Side-chain preferences of a minibinder against a DegP-like PDZ domain

The target is the PDZ domain of the probable periplasmic DegP-like serine endoprotease of Rickettsia conorii: LKKDGKVSRGRLGVTIQDLTEDISEGLGLKNTRGVLVAKVQEDGPGDKAGIKTGDIIIEFADIPVKNTKKLRVIIADAPIDQEVKVKILRDK

The starting design is a 94-residue minibinder: SEEEEVERKPERIARETLAFFRAAKREGRPPEPSEFDELYERFNMPPNSQLGRAYAAFLGAMRRAVRAGDEAKLREAAEKFRRDYRAAAEAERQ

In silico complex, binder last:
């Protein structure tokens, strides 16, 4: 299940980690591309955008996100004072 | 007590999960990821939670170990899950 959210700053207020093969296989994912949301700061930008713990971020600002290093670079370059789209996988 | 449950619950979950994998193997089919929904529900560990993520990693490691025929990796996966469970449970308390 894919969902879109919007965030209006250069930081998300979330704790992120790379996907491992074990987690990806346990979740039934076909690869390890994406960034797992480990924790969401209460009332932070990610929380307000609807991001939940356990979500997998696969795109940020229309740029594919393969790992935490890439996501950090994308966030650092994001436009100030603009809302950007965040695509996630959420298996409910 | 909560301390006693944190110690015993992951051991029970690991034991029952291993039994599930061995029962499926004896029927001539290793578990598919689609069958993991039953396990997530049985233990109330939805995969989008912190505890559920620890369990997801455990299930993935178990399936890979079964495919490889590696009994030592089955035991390593169970031990790691117990550690991860305790860490996740402690983090939720704080």
């Amino acid at each position: 299940l894919k969902k879109d959210g919007k965030v209006s700053r250069g930081r998300l207020g979330v704790t992120i980690q790379d996907l491992t093969e074990d987690i990806s296989e346990g979740l039934g994912l076909k690869n390890t591309r994406g960034v797992l949301v480990a924790k969401v700061q209460e009332d932070g930008p990610g929380d307000k955008a609807g991001i939940k713990t356990g979500d997998i971020i696969i795109e940020f600002a229309d740029i594919p996100v393969k790992n935490t290093k890439k996501l950090r670079v994308i966030i650092a370059d994001a436009p100030i004072d603009q809302e950007v789209k965040v695509k996630i996988l959420r298996d409910k | 007590s909560e301390e006693e449950e944190v110690e015993r619950k992951p051991e029970r979950i690991a034991r029952e999960t291993l039994a599930f994998f061995r029962a499926a193997k004896r029927e001539g089919r290793p578990p598919e990821p689609s069958e993991f929904d039953e396990l997530y529900e049985r233990f109330n560990m939805p995969p989008n939670s912190q505890l559920g993520r620890a369990y997801a990693a455990f299930l993935g490691a178990m399936r890979r170990a079964v495919r490889a025929g590696d009994e030592a990796k089955l035991r390593e996966a169970a031990e790691k899950f117990r550690r991860d469970y305790r860490a996740a449970a402690e983090a939720e308390r704080q």

The site comprises an acidic target helix (E21 to L27), the following G28, strand residues L36 to K39, and the segment K52 to G54. The binder meets it chiefly with helices 2 and 3. All structures and outcomes described here are computed predictions rather than measurements. Each mutant is compared with its parent, the best design up to that point.

1. The first mutant combines R53→T and A91→E. Binder R53, in helix 3, rests on target L36 and hydrogen-bonds to the A38 backbone, while binder A91, in helix 4, has no stable contact. The predicted verdict is an improved binder, which becomes the parent. The threonine only grazes target I23, L36 and G54, and the glutamate has no steady partner. A compact residue may suit this nonpolar patch, although neither mutation is tested alone.

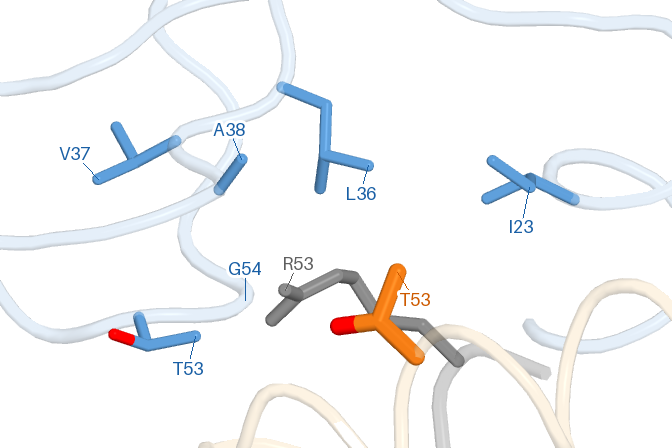
R53→T near target I23, L36 and G54, with the old side chain gray, the new one orange and target residues blue. Only one of the repeated predictions is pictured each time, with dashes for its possible hydrogen bonds; some don't hold up in repeat predictions, and the text doesn't count them.

2. P47→W and N48→W alter a binder loop where both residues skim target T53 and G54, and the asparagine also brushes several charged residues. The pair impairs modelled binding. Binder W47 lies against target L27, G54, D91 and K92, while binder W48 loses the charged neighbours. Two large rings may be poorly suited to this polar edge.

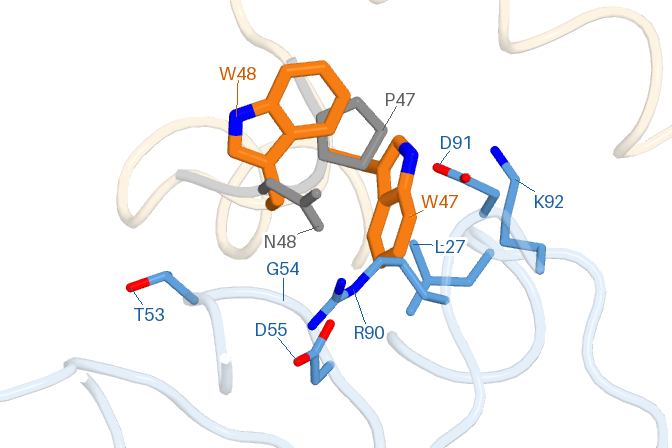
P47→W and N48→W near target L27, G54, D91 and K92.

3. R67→A replaces a helix 3 arginine that forms a salt bridge with target E25. With this mutation, predicted binding weakens. Alanine makes no lasting contact, and although binder R64 now pairs with target E25, that apparently does not compensate for the lost charge.

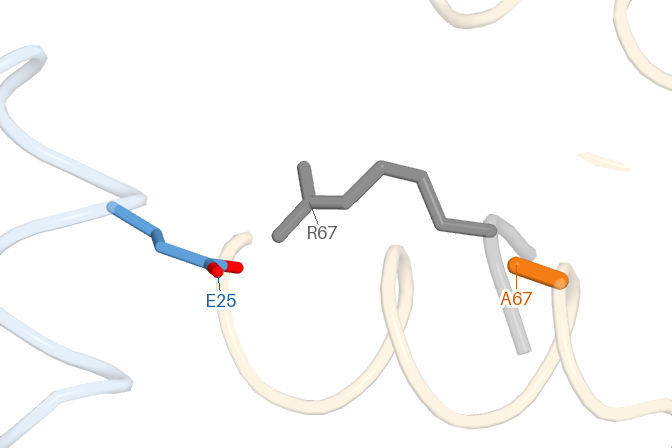
R67→A beside target E25.

4. L59→Q and R64→S both fall in helix 3. The leucine grazes target G26, while the arginine lies across target E21 and E25 and pairs with D22. Under these mutations, expected affinity falls sharply. No reliable bound arrangement emerges, so new contacts cannot be assigned. Loss of the arginine is a plausible cause, but a polar residue at 59 could also disturb the fold.

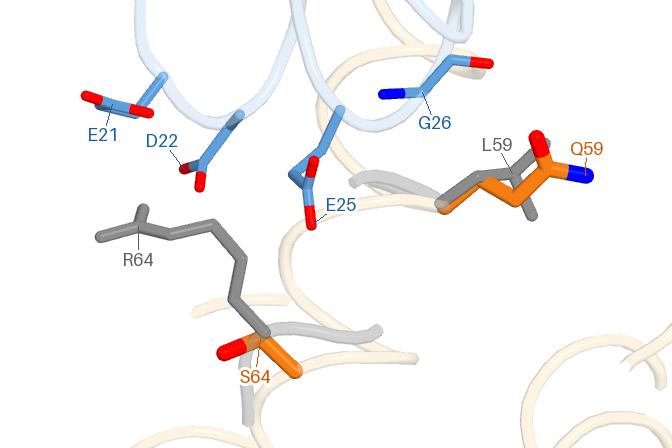
L59→Q and R64→S, superposed on the parent's pose, near target E21, D22, E25 and G26.

5. D37→E lengthens a helix 2 residue in marginal contact with target K92. In a word, the prediction is neutral, and the parent is retained. The glutamate finds no steady partner, suggesting that the original contact contributes little.

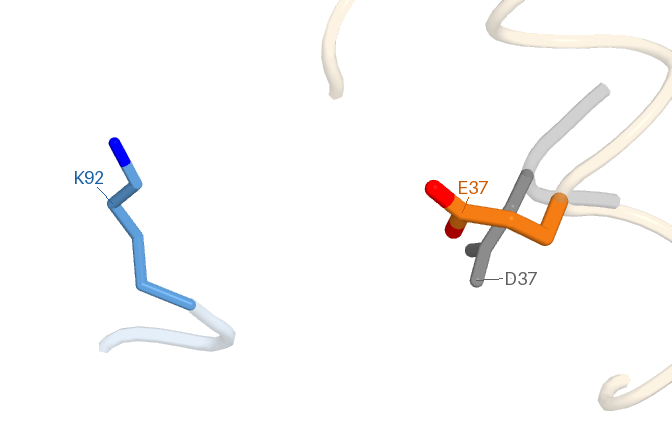
D37→E beside target K92.

6. P30→L changes a binder loop residue with no stable target contact. The computed verdict is a better binder, and the mutation is carried forward. Leucine likewise stays clear of the target, although binder R63 now settles against target E25. Direct contacts do not explain the gain, which may reflect an altered loop conformation.

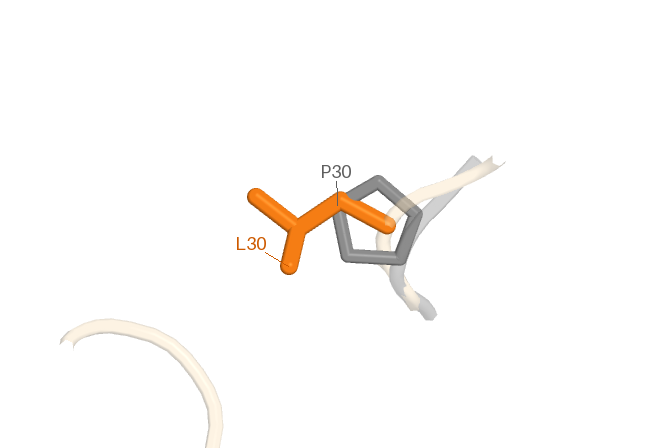
P30→L, with no target residue near enough to draw.

7. A57→S adds a hydroxyl in helix 3, where alanine brushes target D22 and I23. It makes little difference to predicted binding and is not kept. Serine sits more closely against target I23, but a polar group probably gains little from that hydrocarbon surface.

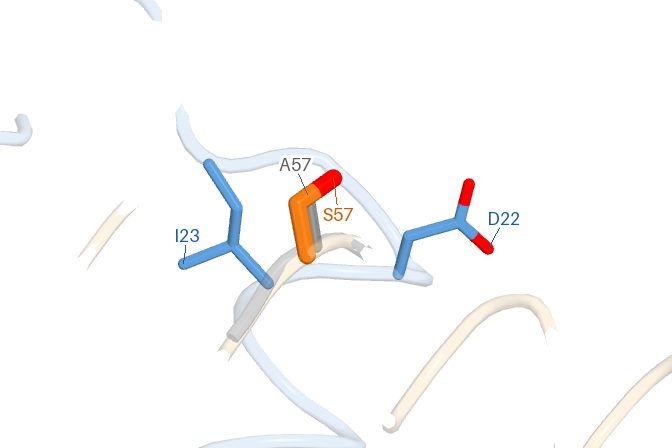
A57→S beside target D22 and I23.

8. A56→V and G60→H enlarge two helix 3 residues. The alanine rests on target L27, and the glycine just reaches target D22, E25 and G26. With both mutations, modelled binding weakens greatly, and the binder cannot be placed with confidence. Added bulk probably holds the two helices apart, though either mutation could be responsible.

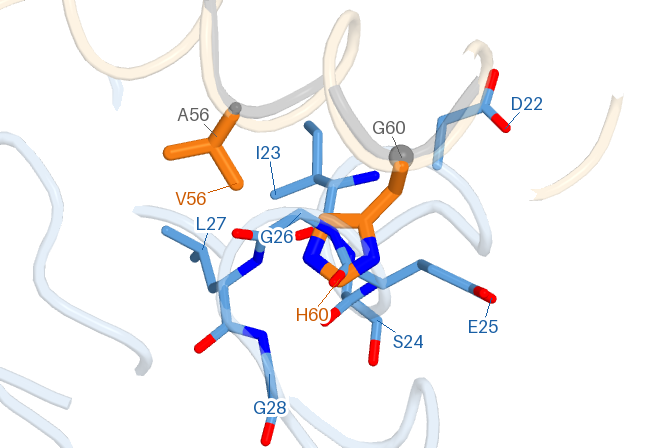
A56→V and G60→H, superposed on the parent's pose, along target D22 to G28.

9. S49→H and A61→W replace a loop serine that skims target T53 and a helix 3 alanine that sits against target D22. Under this pair, computed affinity drops steeply. Both new residues keep the same partners, so the contacts leave the loss unexplained. Crowding by tryptophan is one possibility.

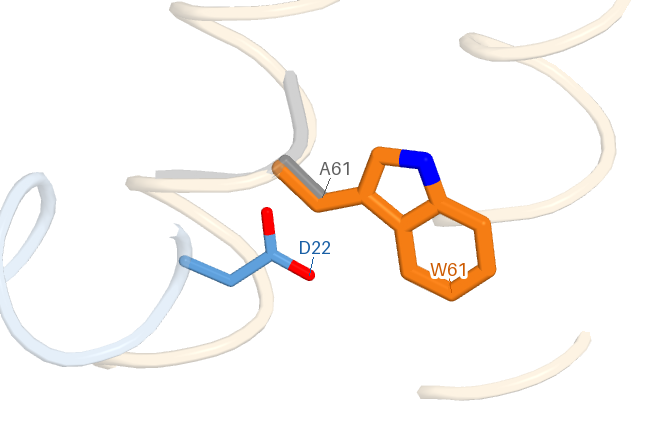
A61→W beside target D22.

10. F36→Y adds a hydroxyl to the helix 2 ring that covers target G26. The predicted result is, in short, worse. Tyrosine still covers G26, which binder A56 now also meets, but binder A61 loses its packing against target D22, as does binder R64 against target E21 and E25. The hydroxyl may shift how helix 3 is seated.

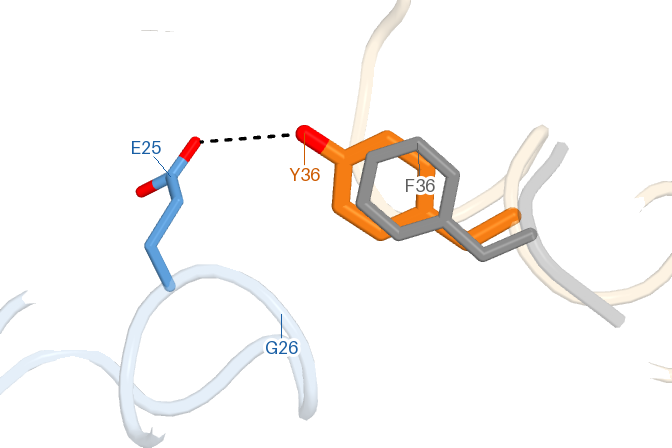
F36→Y beside target E25 and G26.

11. T53→I replaces the binder threonine, which in the current parent rests on target L36. The modelled verdict is a much improved binder, and it becomes the parent. Isoleucine fits against both target L36 and G54, although binder Y40 loses its hydrogen bond to the target G26 backbone. A larger, wholly nonpolar side chain probably fills this patch better.

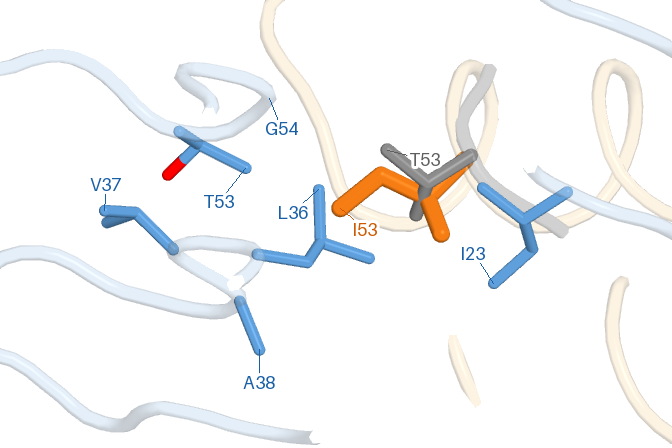
Binder T53→I among target I23, L36, A38 and G54.

12. R63→G removes a helix 3 side chain that both lies against target E25 and forms a salt bridge with it. The mutation impairs predicted binding. Glycine makes no stable contact, and gains elsewhere, including a salt bridge from binder D37 to target K92, apparently fall short. Glycine may also loosen the helix.

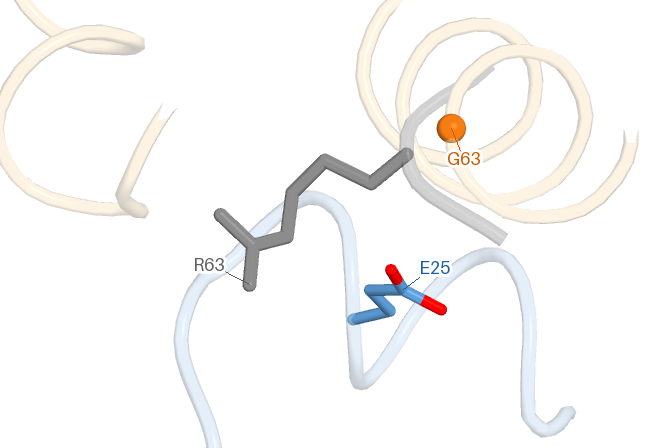
R63→G beside target E25.

13. F36→I and A56→T change the binder residues resting on target G26 and L27, respectively. With this pair, computed binding weakens. Threonine meets both target residues, but isoleucine has no steady contact, and binder P33 loses its hold on target G28. A flat ring may cover the exposed glycine backbone better, although the threonine could share the blame.

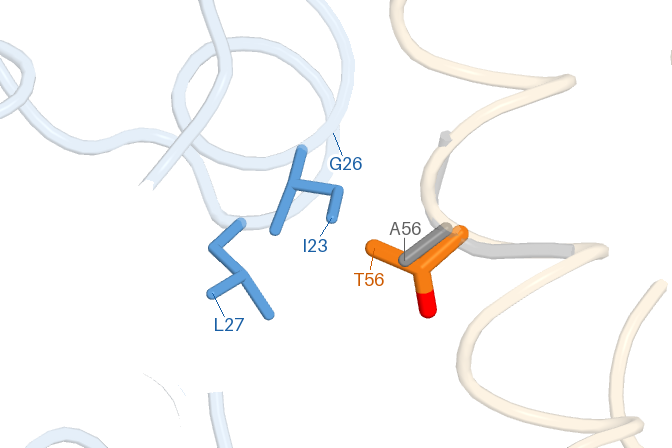
A56→T near target I23, G26 and L27.

14. A57→S recurs in the present parent, where the alanine still brushes target D22 and I23. Expected affinity holds about steady, and alanine is retained. Serine makes the same faint contacts, consistent with a position that contributes little.

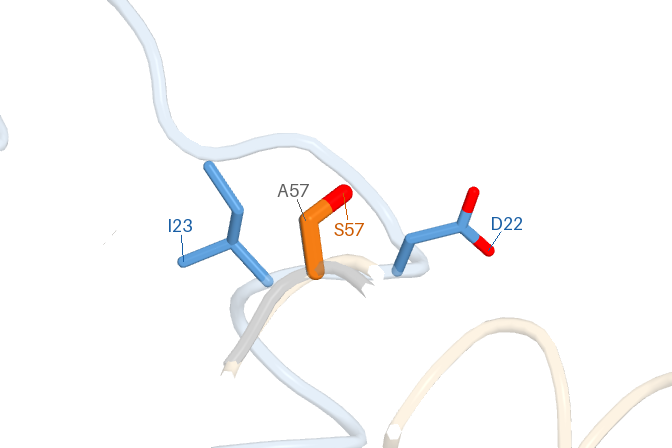
A57→S near target D22 and I23.

15. I53→V and A61→P alter helix 3, where the isoleucine fits against target L36 and G54 and the alanine against target D22. Put briefly, the prediction is far worse, with no dependable binding geometry. Proline probably disrupts the helix and valine may underfill the patch, but their effects cannot be separated.

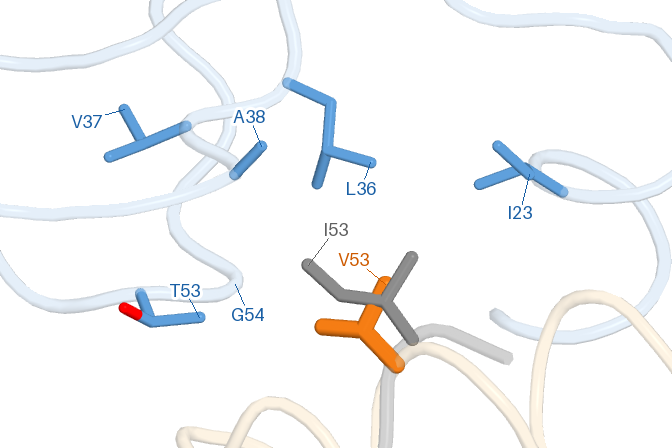
I53→V among target I23, L36, A38 and G54.

16. N48→L and A61→M replace the loop asparagine that grazes target K52 and T53 and the alanine against target D22. The predicted verdict is an impaired binder. Leucine reaches target G54 and R90, methionine stays on D22, and other contacts form, while binder R64 slips off target E21. Position 61 may lack room for a long side chain, though it is never mutated alone.

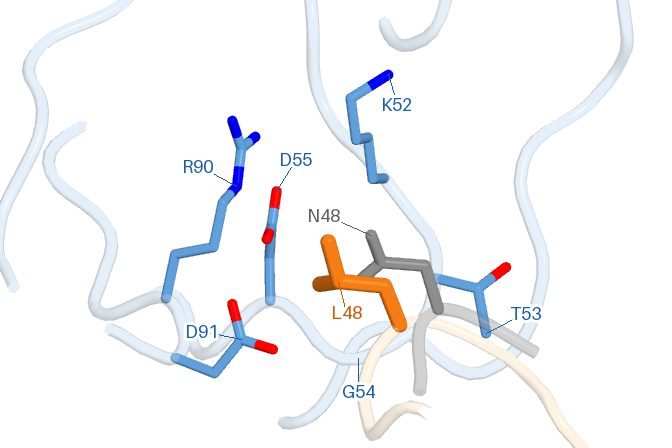
N48→L near target K52, T53, G54 and R90.

17. A57→T introduces a branched side chain where helix 3 skims target D22 and I23. It leaves modelled binding essentially unchanged and is not adopted. Threonine touches the same residues just as lightly, so this position appears tolerant of small side chains.

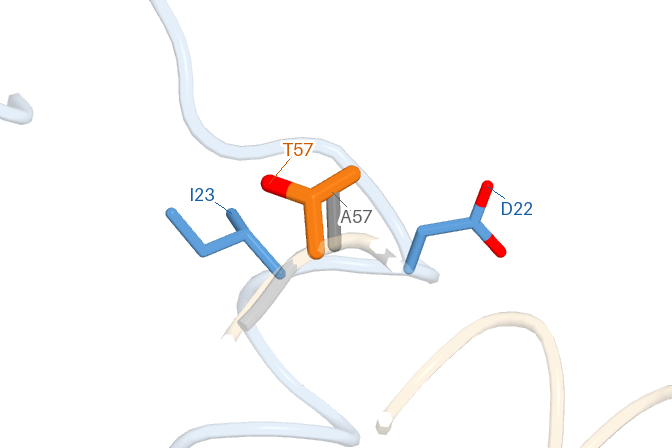
A57→T beside target D22 and I23.

18. Q50→W replaces a helix 3 glutamine in light contact with target A38, K39 and T53. With this mutation, predicted binding weakens. Tryptophan only grazes target A38 and T53, and binder I53 loses its packing against target G54. The ring may unsettle its neighbour while adding little itself.

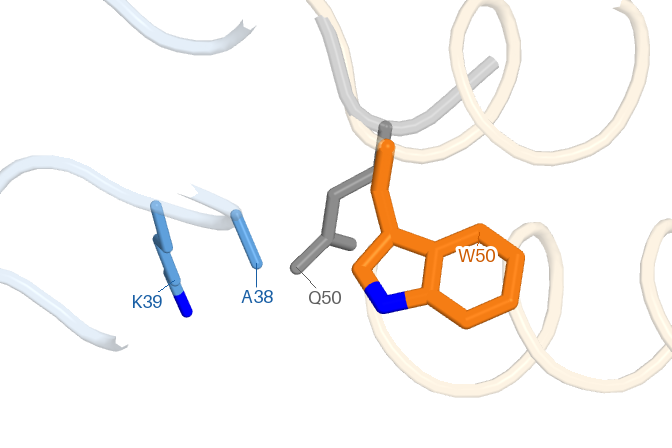
Q50→W beside target A38 and K39.

The best design overall is mutant 11, which carries P30→L, R53→I and A91→E and is predicted to bind far better than the start: SEEEEVERKPERIARETLAFFRAAKREGRLPEPSEFDELYERFNMPPNSQLGIAYAAFLGAMRRAVRAGDEAKLREAAEKFRRDYRAAAEEERQ

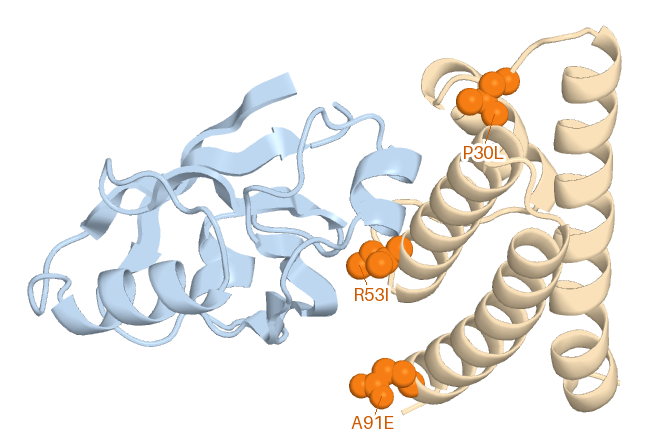
The final complex, with the target pale blue, the binder pale orange and side chains that differ from the start as orange spheres.

The predictions favor a binder that combines nonpolar packing with charge complementarity. The clearest gain comes from isoleucine at binder position 53, against target L36 and G54. Binder R63, R64 and R67 meet the acidic target residues E21, D22 and E25, and removing either R63 or R67 alone weakens modelled binding. Binder P33, F36 and A56 cover target G28, G26 and L27, respectively, with phenylalanine preferred to tyrosine at 36. Binder L30 seems to help indirectly, and binder E91 pairs with target K39 in the confidently predicted final complex, although its own contribution is untested.

The predictions also favor keeping binder positions 56, 60 and 61 small and helix 3 free of proline, though this evidence comes from double mutants. Position 57 accepts alanine, serine or threonine. Large hydrophobic residues at binder positions 47, 48 and 50 appear best avoided, even where they add contacts.